Target, a carrier domain-containing protein (residues written without a prefix): MTVDVSALQEKIRDIIEQELELEPGELTGSGHFIDEYDADSLSLITILARIEKELGVAVPQDELPNMPNLDGVYAVVTKVAGREPQNA

Starting antibody Fv (heavy chain H: and light chain L:, each numbered sequentially): VH: QVQLQQSGPRLVRPSQTLSLTCAISGDSISSTIKIHSWIRQSPSRGLEWLGRTAYLGFTLNDYAVSVKSRITVNPDTSRNQFTLQLNSVTPEDTALYYCARMDFERDGLNWYFAYWGQGTLVTVSS VL: QSALTQPASVSGSPGQSITISCTGTSSDIGSDQFVSWYQQHPDKAPKVLLYEGSKRRSGVSSRFSGSKSGNTASLTISGLQAEDQADYHCSSLGSGGMYVFGGGTKLTVL

Backbone model:
Amino acid sequence: MTVDVSALQEKIRDIIEQELELEPGELTGSGHFIDEYDADSLSLITILARIEKELGVAVPQDELPNMPNLDGVYAVVTKVAGREPQNA
Amino acid sequence: QVQLQQSGPRLVRPSQTLSLTCAISGDSISSTIKIHSWIRQSPSRGLEWLGRTAYLGFTLNDYAVSVKSRITVNPDTSRNQFTLQLNSVTPEDTALYYCARMDFERDGLNWYFAYWGQGTLVTVSS
Amino acid sequence: QSALTQPASVSGSPGQSITISCTGTSSDIGSDQFVSWYQQHPDKAPKVLLYEGSKRRSGVSSRFSGSKSGNTASLTISGLQAEDQADYHCSSLGSGGMYVFGGGTKLTVL
């Protein structure tokens, strides 16, 4: 079972762009969701919930600090998705 | 079992600060994505959401427009509690104050207040 | 004024069905996703009955059902019982991430 990283990242970007109401090209890998895009607590929670539901992953609480920007989300979600293939 | 226990004074004079504490037992304030709010109730306004504190690897607070200039909600992870401070109160702030918690569930968003404190009736009068 | 409009009171007899409405703007209640209904007995904190407009919380009787049409959500209680006498509140997530409640409806069972 192989995780298609490119498809995963495309879905993540789409979710974040929709919830933060960003135009194409606005969202960068290092752009801090709060500082650059004025994200509030509910938009961030909604992003997390959509990622978990639409991508079929569960993000551990201790990984949340590692997800302040798109690159952080990519890294955590890719890591978590790779762990689940054995028994999930 | 998650339980919310409120404490604080029941009488506050006009122009003073109303301060209430909500202690959480059975779970950590920061153990999962949880939203902790203050909600008040009066005969004239019904239930009124005042503000929340959320933990997402860092703390974010949001406040109702009606009280935004006067309110602070502070989490205290070391004591597993959160507080309400409402400055410059008037008799219009007399209400039954509740703390409440919204739990995020793995399979979807459950946008409802699942746990409530017992309520604290606060009277603002001279 | 409450962002969501509910009737101030409704009444019914045991065994009847009643419906409580909750109406607001599209920004306050246009989506089912955030609509919840609470029951509140005297001197008690509210207790959630329904979420996402129509989903029942575990342990809530199937006599409670919810629906939504446009910007109006509805709570229906069938087979009214004396213990249903309580206040009922709707809630939703409004603009700017602000939770909003209806003004509440007092249900009297006669």
């Amino acid at each position: 079972m192989t995780v298609d990283v490119s498809a995963l990242q495309e879905k993540i970007r789409d979710i974040i762009e929709q919830e933060l109401e960003l135009e194409p090209g606005e969202l960068t890998g290092s752009g801090h969701f709060i500082d650059e895009y004025d994200a509030d607590s509910l938009s961030l929670i909604t992003i997390l919930a959509r990622i978990e539901k639409e991508l079929g992953v569960a993000v551990p609480q201790d990984e949340l600090p590692n997800m302040p920007n798109l690159d952080g989300v990519y890294a955590v979600v890719t890591k978590v998705a790779g762990r689940e293939p054995q028994n999930a | 079992q998650v339980q919310l226990q409120q404490s604080g004074p029941r009488l506050v004079r006009p122009s003073q600060t109303l301060s209430l504490t909500c202690a959480i037992s059975g779970d950590s304030i920061s153990s999962t994505i949880k939203i902790h709010s203050w909600i008040r109730q009066s005969p004239s306004r019904g239930l009124e959401w005042l503000g929340r504190t959320a933990y997402l690897g860092f703390t974010l607070n949001d406040y109702a427009v009606s009280v935004k200039s006067r309110i602070t909600v502070n989490p205290d992870t070391s004591r597993n509690q959160f507080t309400l401070q409402l400055n410059s109160v008037t008799p219009e702030d007399t209400a039954l104050y509740y703390c409440a918690r919204m739990d995020f569930e793995r399979d979807g968003l459950n946008w409802y207040f699942a746990y409530w404190g017992q309520g604290t009736l606060v009277t603002v009068s001279s | 004024q409450s962002a969501l409009t509910q009737p101030a009171s409704v009444s019914g007899s045991p065994g009847q069905s009643i419906t409580i409405s909750c109406t607001g703007t599209s920004s306050d209640i246009g989506s089912d996703q955030f609509v919840s209904w609470y029951q509140q007995h005297p001197d008690k904190a509210p207790k959630v009955l329904l979420y996402e407009g129509s989903k029942r919380r575990s342990g809530v009787s199937s006599r409670f059902s919810g629906s939504k049409s446009g910007n109006t959500a509805s709570l229906t209680i069938s087979g009214l019982q004396a213990e249903d006498q309580a206040d009922y509140h709707c809630s939703s997530l409004g603009s700017g991430g602000m939770y909003v409640f209806g003004g509440g409806t007092k249900l009297t069972v006669l």

Every structure and every effect on binding described here comes from computation, not from experiment.

## Mutant 1

The likely effect of H:L56→I + H:G108→D + H:W111→F + L:G97→H is that binding gets much stronger. In CDR-L3, L:G97 only grazes L42, whereas histidine packs against D40, L42 and S43 and hydrogen-bonds to D40 and S43. In CDR-H2, H:I56 keeps leucine's contacts with S41, L44 and I45 and adds L64, while the unchanged H:R52 gains a salt bridge to D40.

In CDR-H3, H:F111 gives up tryptophan's close packing on L42 and I45, and H:108 has no lasting contact before or after. The histidine's hydrogen bonds plausibly help, but the four substitutions cannot be separated. All are carried forward in the reference, the best design so far.

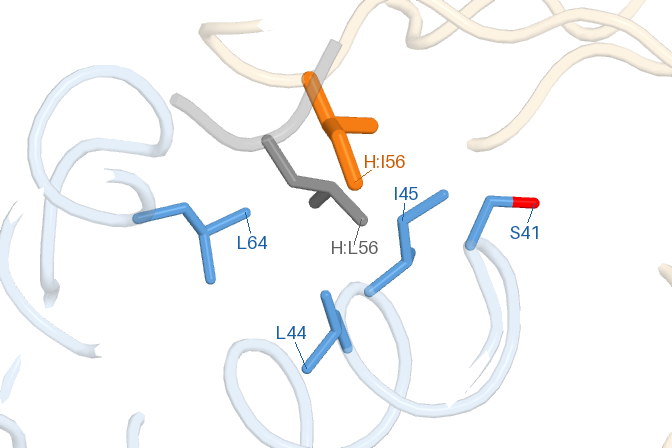
H:L56→I beside S41, L44, I45 and L64, with the old side chain gray, the new one orange and target residues blue. Dashes in these pictures mark polar contacts in a single prediction; the text goes by what most predictions agree on, which may be fewer bonds.

## Mutant 2

With H:G57→L + H:F58→P, the predicted hold of the binder on the target loosens. The ring of H:F58 in CDR-H2 lies against I34, L64 and P65. Proline keeps none of these contacts, and H:L57 only brushes L64. Uncovering this nonpolar patch probably explains the loss, and the reference stays.

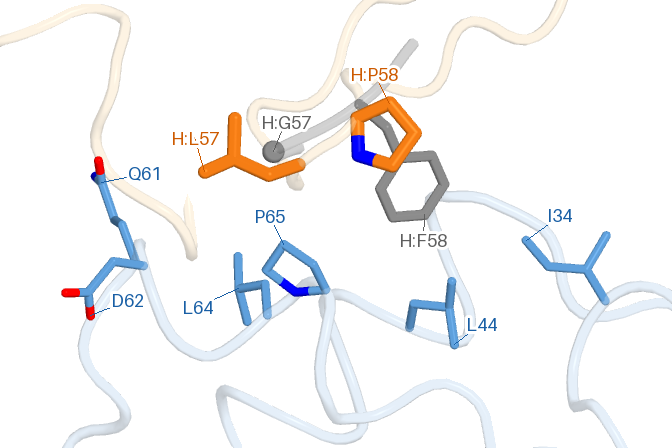
H:G57→L + H:F58→P near I34, L64 and P65.

## Mutant 3

H:R52→K + H:L60→F + H:R106→Y + L:S95→F is predicted to be very unfavorable for binding. In the reference, H:R52 bonds to D40 and S41, and H:L60 packs against I34, D40 and S41. H:R106 in CDR-H3 forms a salt bridge with E52 and a hydrogen bond to the V59 backbone, while L:S95 has no stable partner. The mutant cannot be placed reliably on the target, so its contacts offer no explanation.

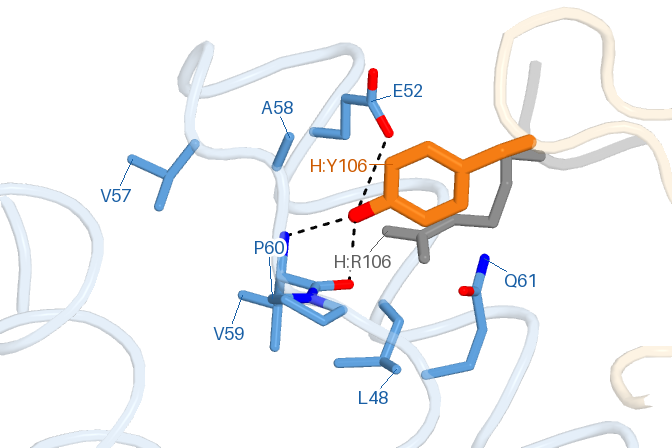
H:R106→Y near L48, E52 and V59.

## Mutant 4

The likely effect of H:R106→N + L:S95→G is that binding gets weaker. Asparagine still touches E52 but, being short and neutral, loses the salt bridge and the bond to V59. L:95 makes no steady contact in either form, so the cost probably lies in giving up arginine's interactions without gaining others.

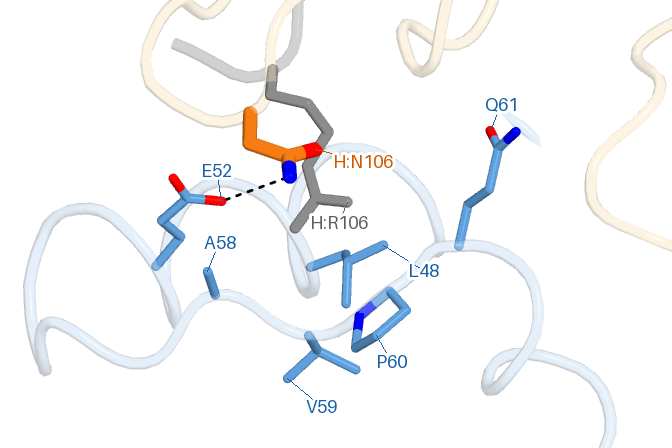
H:R106→N near E52 and V59.

## Mutant 5

With H:R52→N + L:H97→K, the modelled hold on the target loosens. H:N52 just reaches S41, where arginine engages D40, S41 and L42. L:K97 rests against D40 but lacks histidine's hydrogen bonds to D40 and S43. A positive charge near D40 seems a poor replacement for well-placed hydrogen bonds.

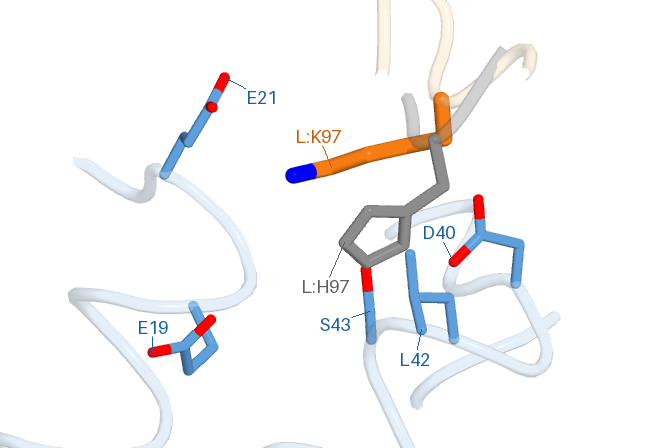
L:H97→K beside D40, L42 and S43.

## Mutant 6

H:R52→T + L:G96→N is computed to be unfavorable for binding. Threonine loses the salt bridge to D40, the hydrogen bond to S41 and the packing on L42, and H:I56 slips off S41 and L64. L:96 skims D40 before and after, which points to the shortened H:52 as the likelier cause.

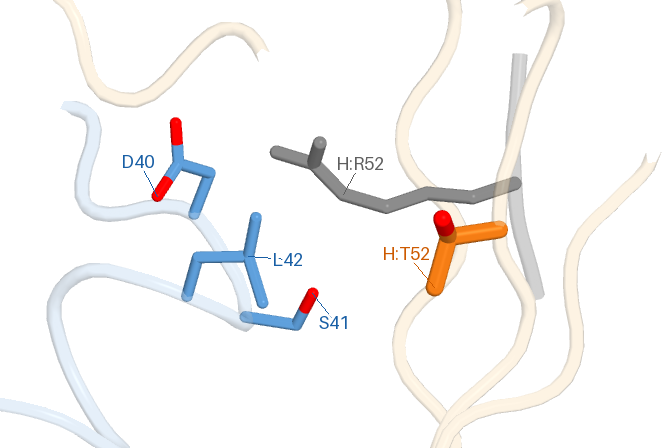
H:R52→T beside D40, S41 and L42.

## Mutant 7

The expected effect of H:R106→E + H:F111→L is weaker binding. Glutamate reverses the charge that pairs with E52 and finds no steady contact, plausibly because the two acids repel. H:L111 does pack against L42, but the binder shifts, taking H:R52 off L42 and H:I56 off S41.

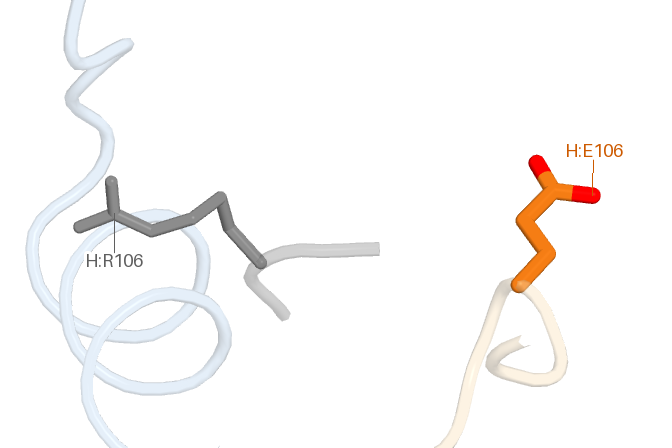
H:R106→E with the old binder overlaid on the new pose, and no target residue near enough to draw.

## Mutant 8

With H:G57→L + H:R106→E, the predicted hold loosens sharply. H:E106 touches P60 instead of bonding to E52 and V59. H:L57 reaches P65, but its neighbor H:F58 loses both L64 and P65. A side chain at H:57 may compete with the ring for that surface.

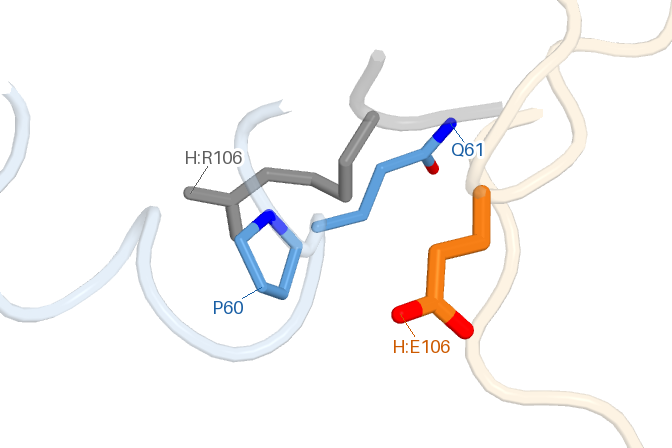
H:R106→E near P60 and Q61, with the old binder overlaid on the new pose.

## Mutant 9

H:A54→L + H:G57→M is predicted to be unfavorable for binding. Both small CDR-H2 residues grow and gain contacts, H:L54 with S41 and I45, and H:M57 with P65. Between them, however, H:I56 loses S41, L44 and I45. The added bulk appears to displace a residue that already fits.

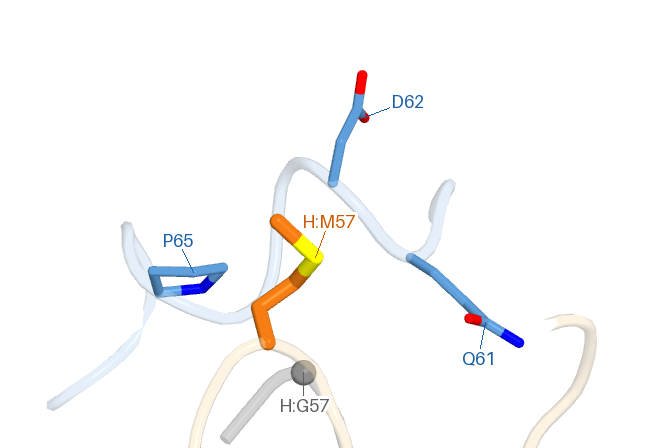
H:G57→M near the target's Q61, D62 and P65.

## Mutant 10

The likely effect of H:I33→H + H:A54→H is that binding gets much weaker. In CDR-H1, H:I33 packs against I45 and Q61, while the more polar histidine keeps only Q61. H:H54 presses on S41 and I45, but H:R52 loses its hydrogen bond to S41, and H:I56 loses S41 and L44. As in mutant 9, a large residue at H:54 seems to crowd its neighbors.

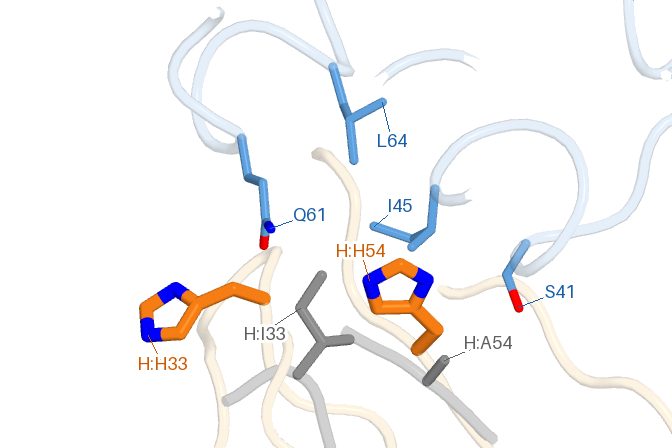
H:I33→H + H:A54→H beside S41, I45, Q61 and L64.

## Mutant 11

With H:I33→S + H:R52→N + H:G57→W + H:F58→V, the computed hold loosens greatly. H:S33 hydrogen-bonds to Q61 but leaves I45, H:N52 loses the bonds to D40 and S41, and H:V58 loses all of phenylalanine's packing. The binder shifts, and the bond from L:H97 to S43 breaks. H:W57 covers L44, L64 and P65, apparently too little to repay these losses.

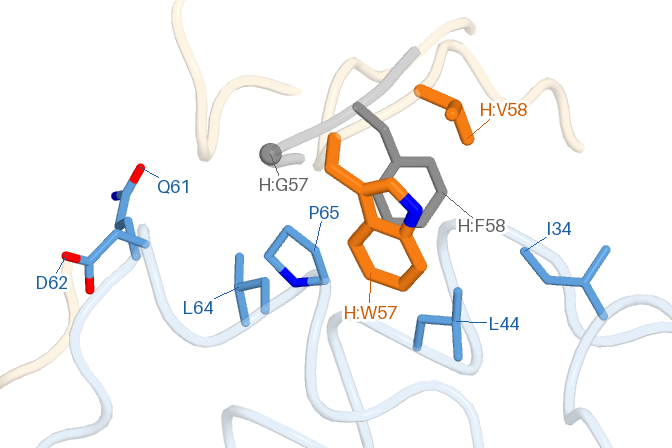
H:G57→W + H:F58→V near I34, L44, L64 and P65.

## Mutant 12

H:I56→T + H:F111→R is expected to be unfavorable for binding. Threonine retains L64 but loses S41, L44 and I45, and both H:F58 and H:L60 come away from I34. H:R111 makes only glancing contact with E19 and T46. Both substitutions add polarity beside a largely nonpolar helix face, probably a poor match.

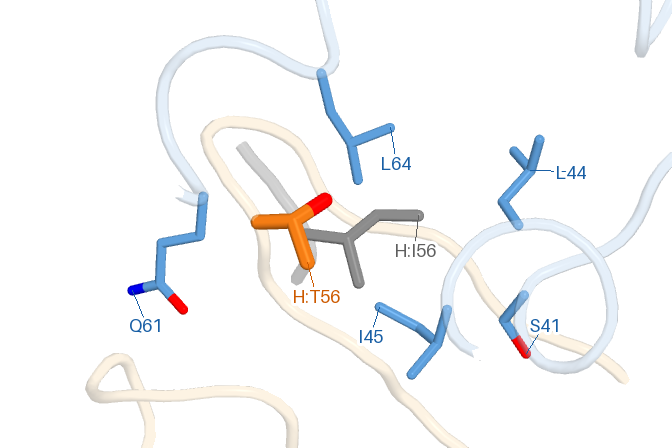
H:I56→T beside S41, L44, I45 and L64.

## Mutant 13

The likely effect of H:R52→G + H:G57→K + H:R106→D + L:G96→P is that binding gets weaker. Removing both arginines removes the salt bridges to D40 and E52. H:K57 finds P65 and L:P96 finds E21, but the binder moves and H:I56 leaves S41, L44 and I45. No single substitution can be blamed.

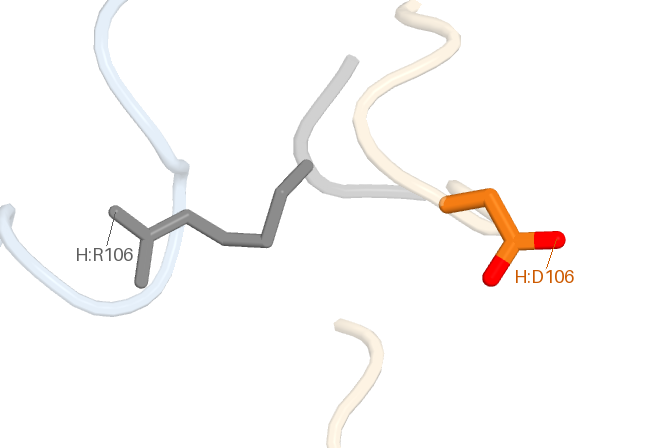
H:R106→D with the old binder overlaid on the new pose, and no target residue within drawing range.

## Mutant 14

With H:I35→L + H:F111→T, the modelled hold loosens. H:L35 in CDR-H1 turns a light touch on I45 into packing. Threonine loses the faint contacts of H:F111 with L42 and T46, and nearby H:L109 comes off T46. The ring may support CDR-H3, but with gains elsewhere too, the contacts do not clearly explain the result.

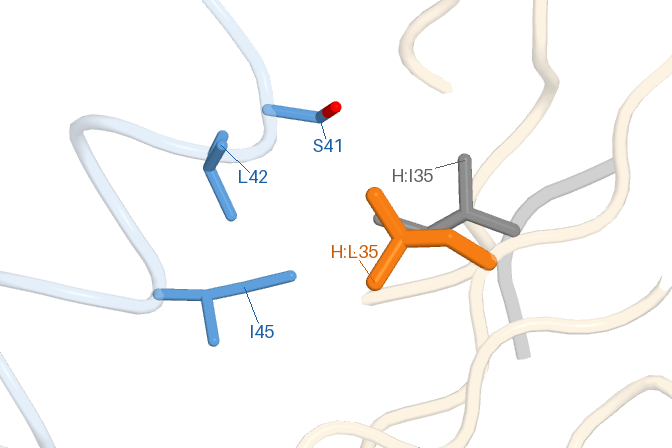
H:I35→L beside S41, L42 and I45.

## Mutant 15

H:R106→N + L:G96→Y is predicted to be strongly unfavorable for binding. This time H:N106 keeps no steady contact with the target, and H:I56 loses S41. L:Y96 only skims D40, as glycine does. The drop exceeds that of mutant 4, which shares H:R106→N, so tyrosine may add a cost that its own contacts do not reveal.

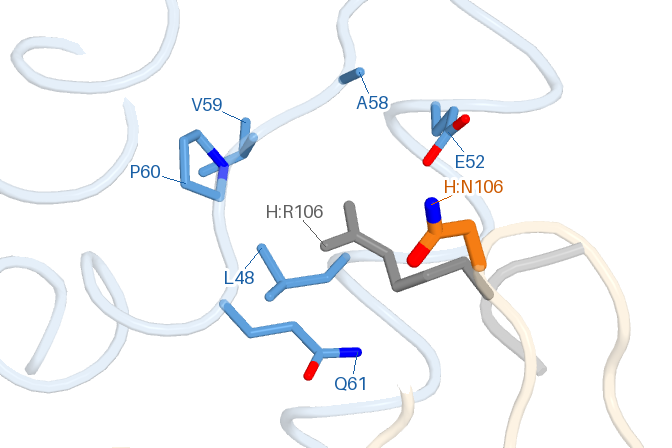
H:R106→N near L48, E52 and V59.

## Mutant 16

The likely effect of H:F104→I + H:D107→P is that binding gets stronger. In CDR-H3, H:D107 has no stable partner, whereas proline packs against the helical residues E52 and K53. H:R106 also gains L48, while H:I104 trades packing on L42 for a light touch on I45.

Proline may help by stiffening the loop and removing a negative charge near E52, though it is not tested alone. Both substitutions enter the reference.

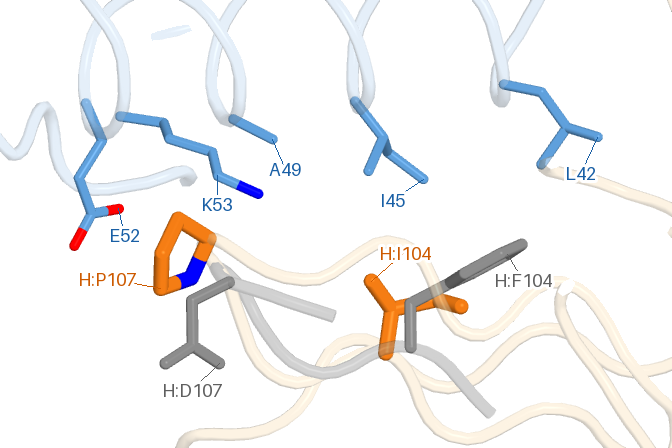
H:F104→I + H:D107→P near L42, I45, E52 and K53.

## Mutant 17

With H:R106→L + H:D108→F, the predicted hold on the target tightens. Leucine gives up the bonds to E52 and V59, keeps L48 and adds A49. H:F108 only grazes K53, as aspartate does, but H:L109 and H:F111 both gain packing on I45.

The salt bridge is thus dispensable in this loop, which now contains H:P107. Leucine seems to compensate with nonpolar packing not seen for the earlier replacements, although H:F108 may also contribute. Both substitutions join the reference.

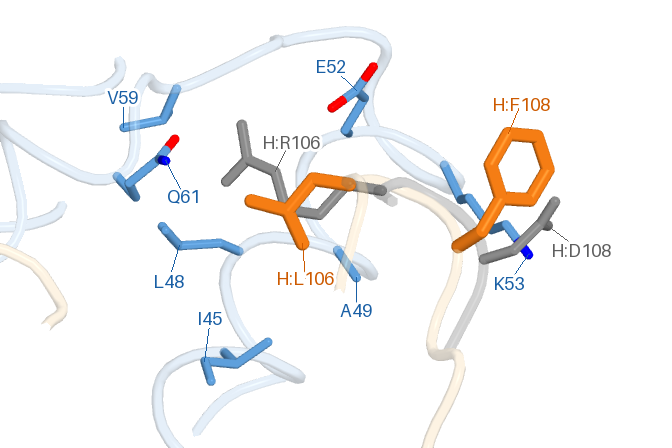
H:R106→L + H:D108→F near L48, A49, E52 and K53.

## Mutant 18

H:G57→V + L:Y99→W is computed to be unfavorable for binding. Valine packs against the target's D62 and P65, while H:F58 exchanges I34 for L44 and H:L60 loses D40. In CDR-L3, tryptophan fails to keep tyrosine's contact with L42. Either disturbance could be responsible, and the reference stays.

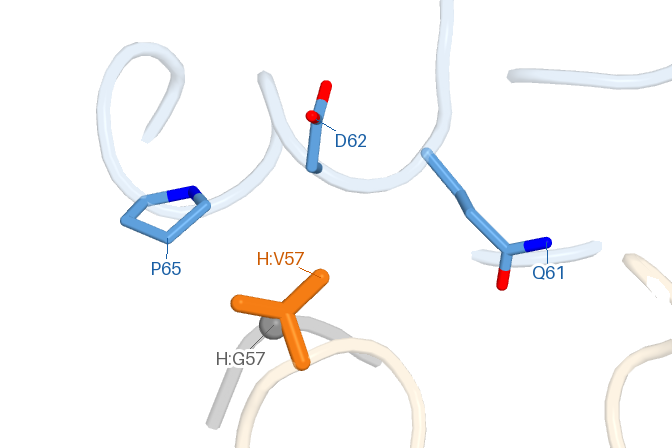
H:G57→V near the target's Q61, D62 and P65.

## The final design

The best design is mutant 17: VH: QVQLQQSGPRLVRPSQTLSLTCAISGDSISSTIKIHSWIRQSPSRGLEWLGRTAYIGFTLNDYAVSVKSRITVNPDTSRNQFTLQLNSVTPEDTALYYCARMDIELPFLNFYFAYWGQGTLVTVSS VL: QSALTQPASVSGSPGQSITISCTGTSSDIGSDQFVSWYQQHPDKAPKVLLYEGSKRRSGVSSRFSGSKSGNTASLTISGLQAEDQADYHCSSLGSGHMYVFGGGTKLTVL

It carries H:L56→I + H:F104→I + H:R106→L + H:D107→P + H:G108→F + H:W111→F + L:G97→H. Its interface is modelled with confidence, and it is predicted to bind far better than the starting antibody.

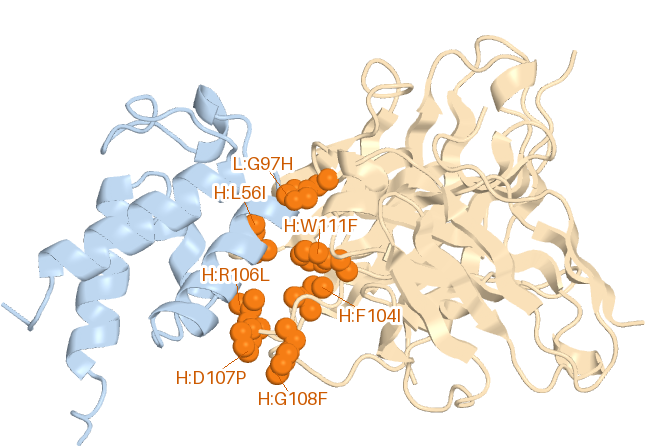
The final complex, with the target pale blue, the binder pale orange and side chains that differ from the start as orange spheres.

## What the target wants

Because every mutant combines substitutions, preferences at single positions are inferences. Around D40, S41 and S43, the predictions favor well-placed polar groups: arginine at H:52, histidine at L:97, and the framework residue H:D62, which hydrogen-bonds to S41.

Along the helix from L42 to K53, they favor nonpolar packing. Isoleucines at H:33, H:35 and H:56 meet I45, while L:L93, L:Y99 and H:F111 surround L42. H:L106, H:P107 and H:L109 cover the stretch around A49. Beside that helix, an aromatic ring at H:58 spans I34, L64 and P65, with H:L60 sharing I34.

The predictions disfavor designs that enlarge H:A54 or H:G57, where new contacts tend to come at a neighbor's expense. They also disfavor shortening H:R52, removing the ring of H:F58, placing an acid or asparagine at H:106, or putting polar side chains at H:33, H:56 or H:111.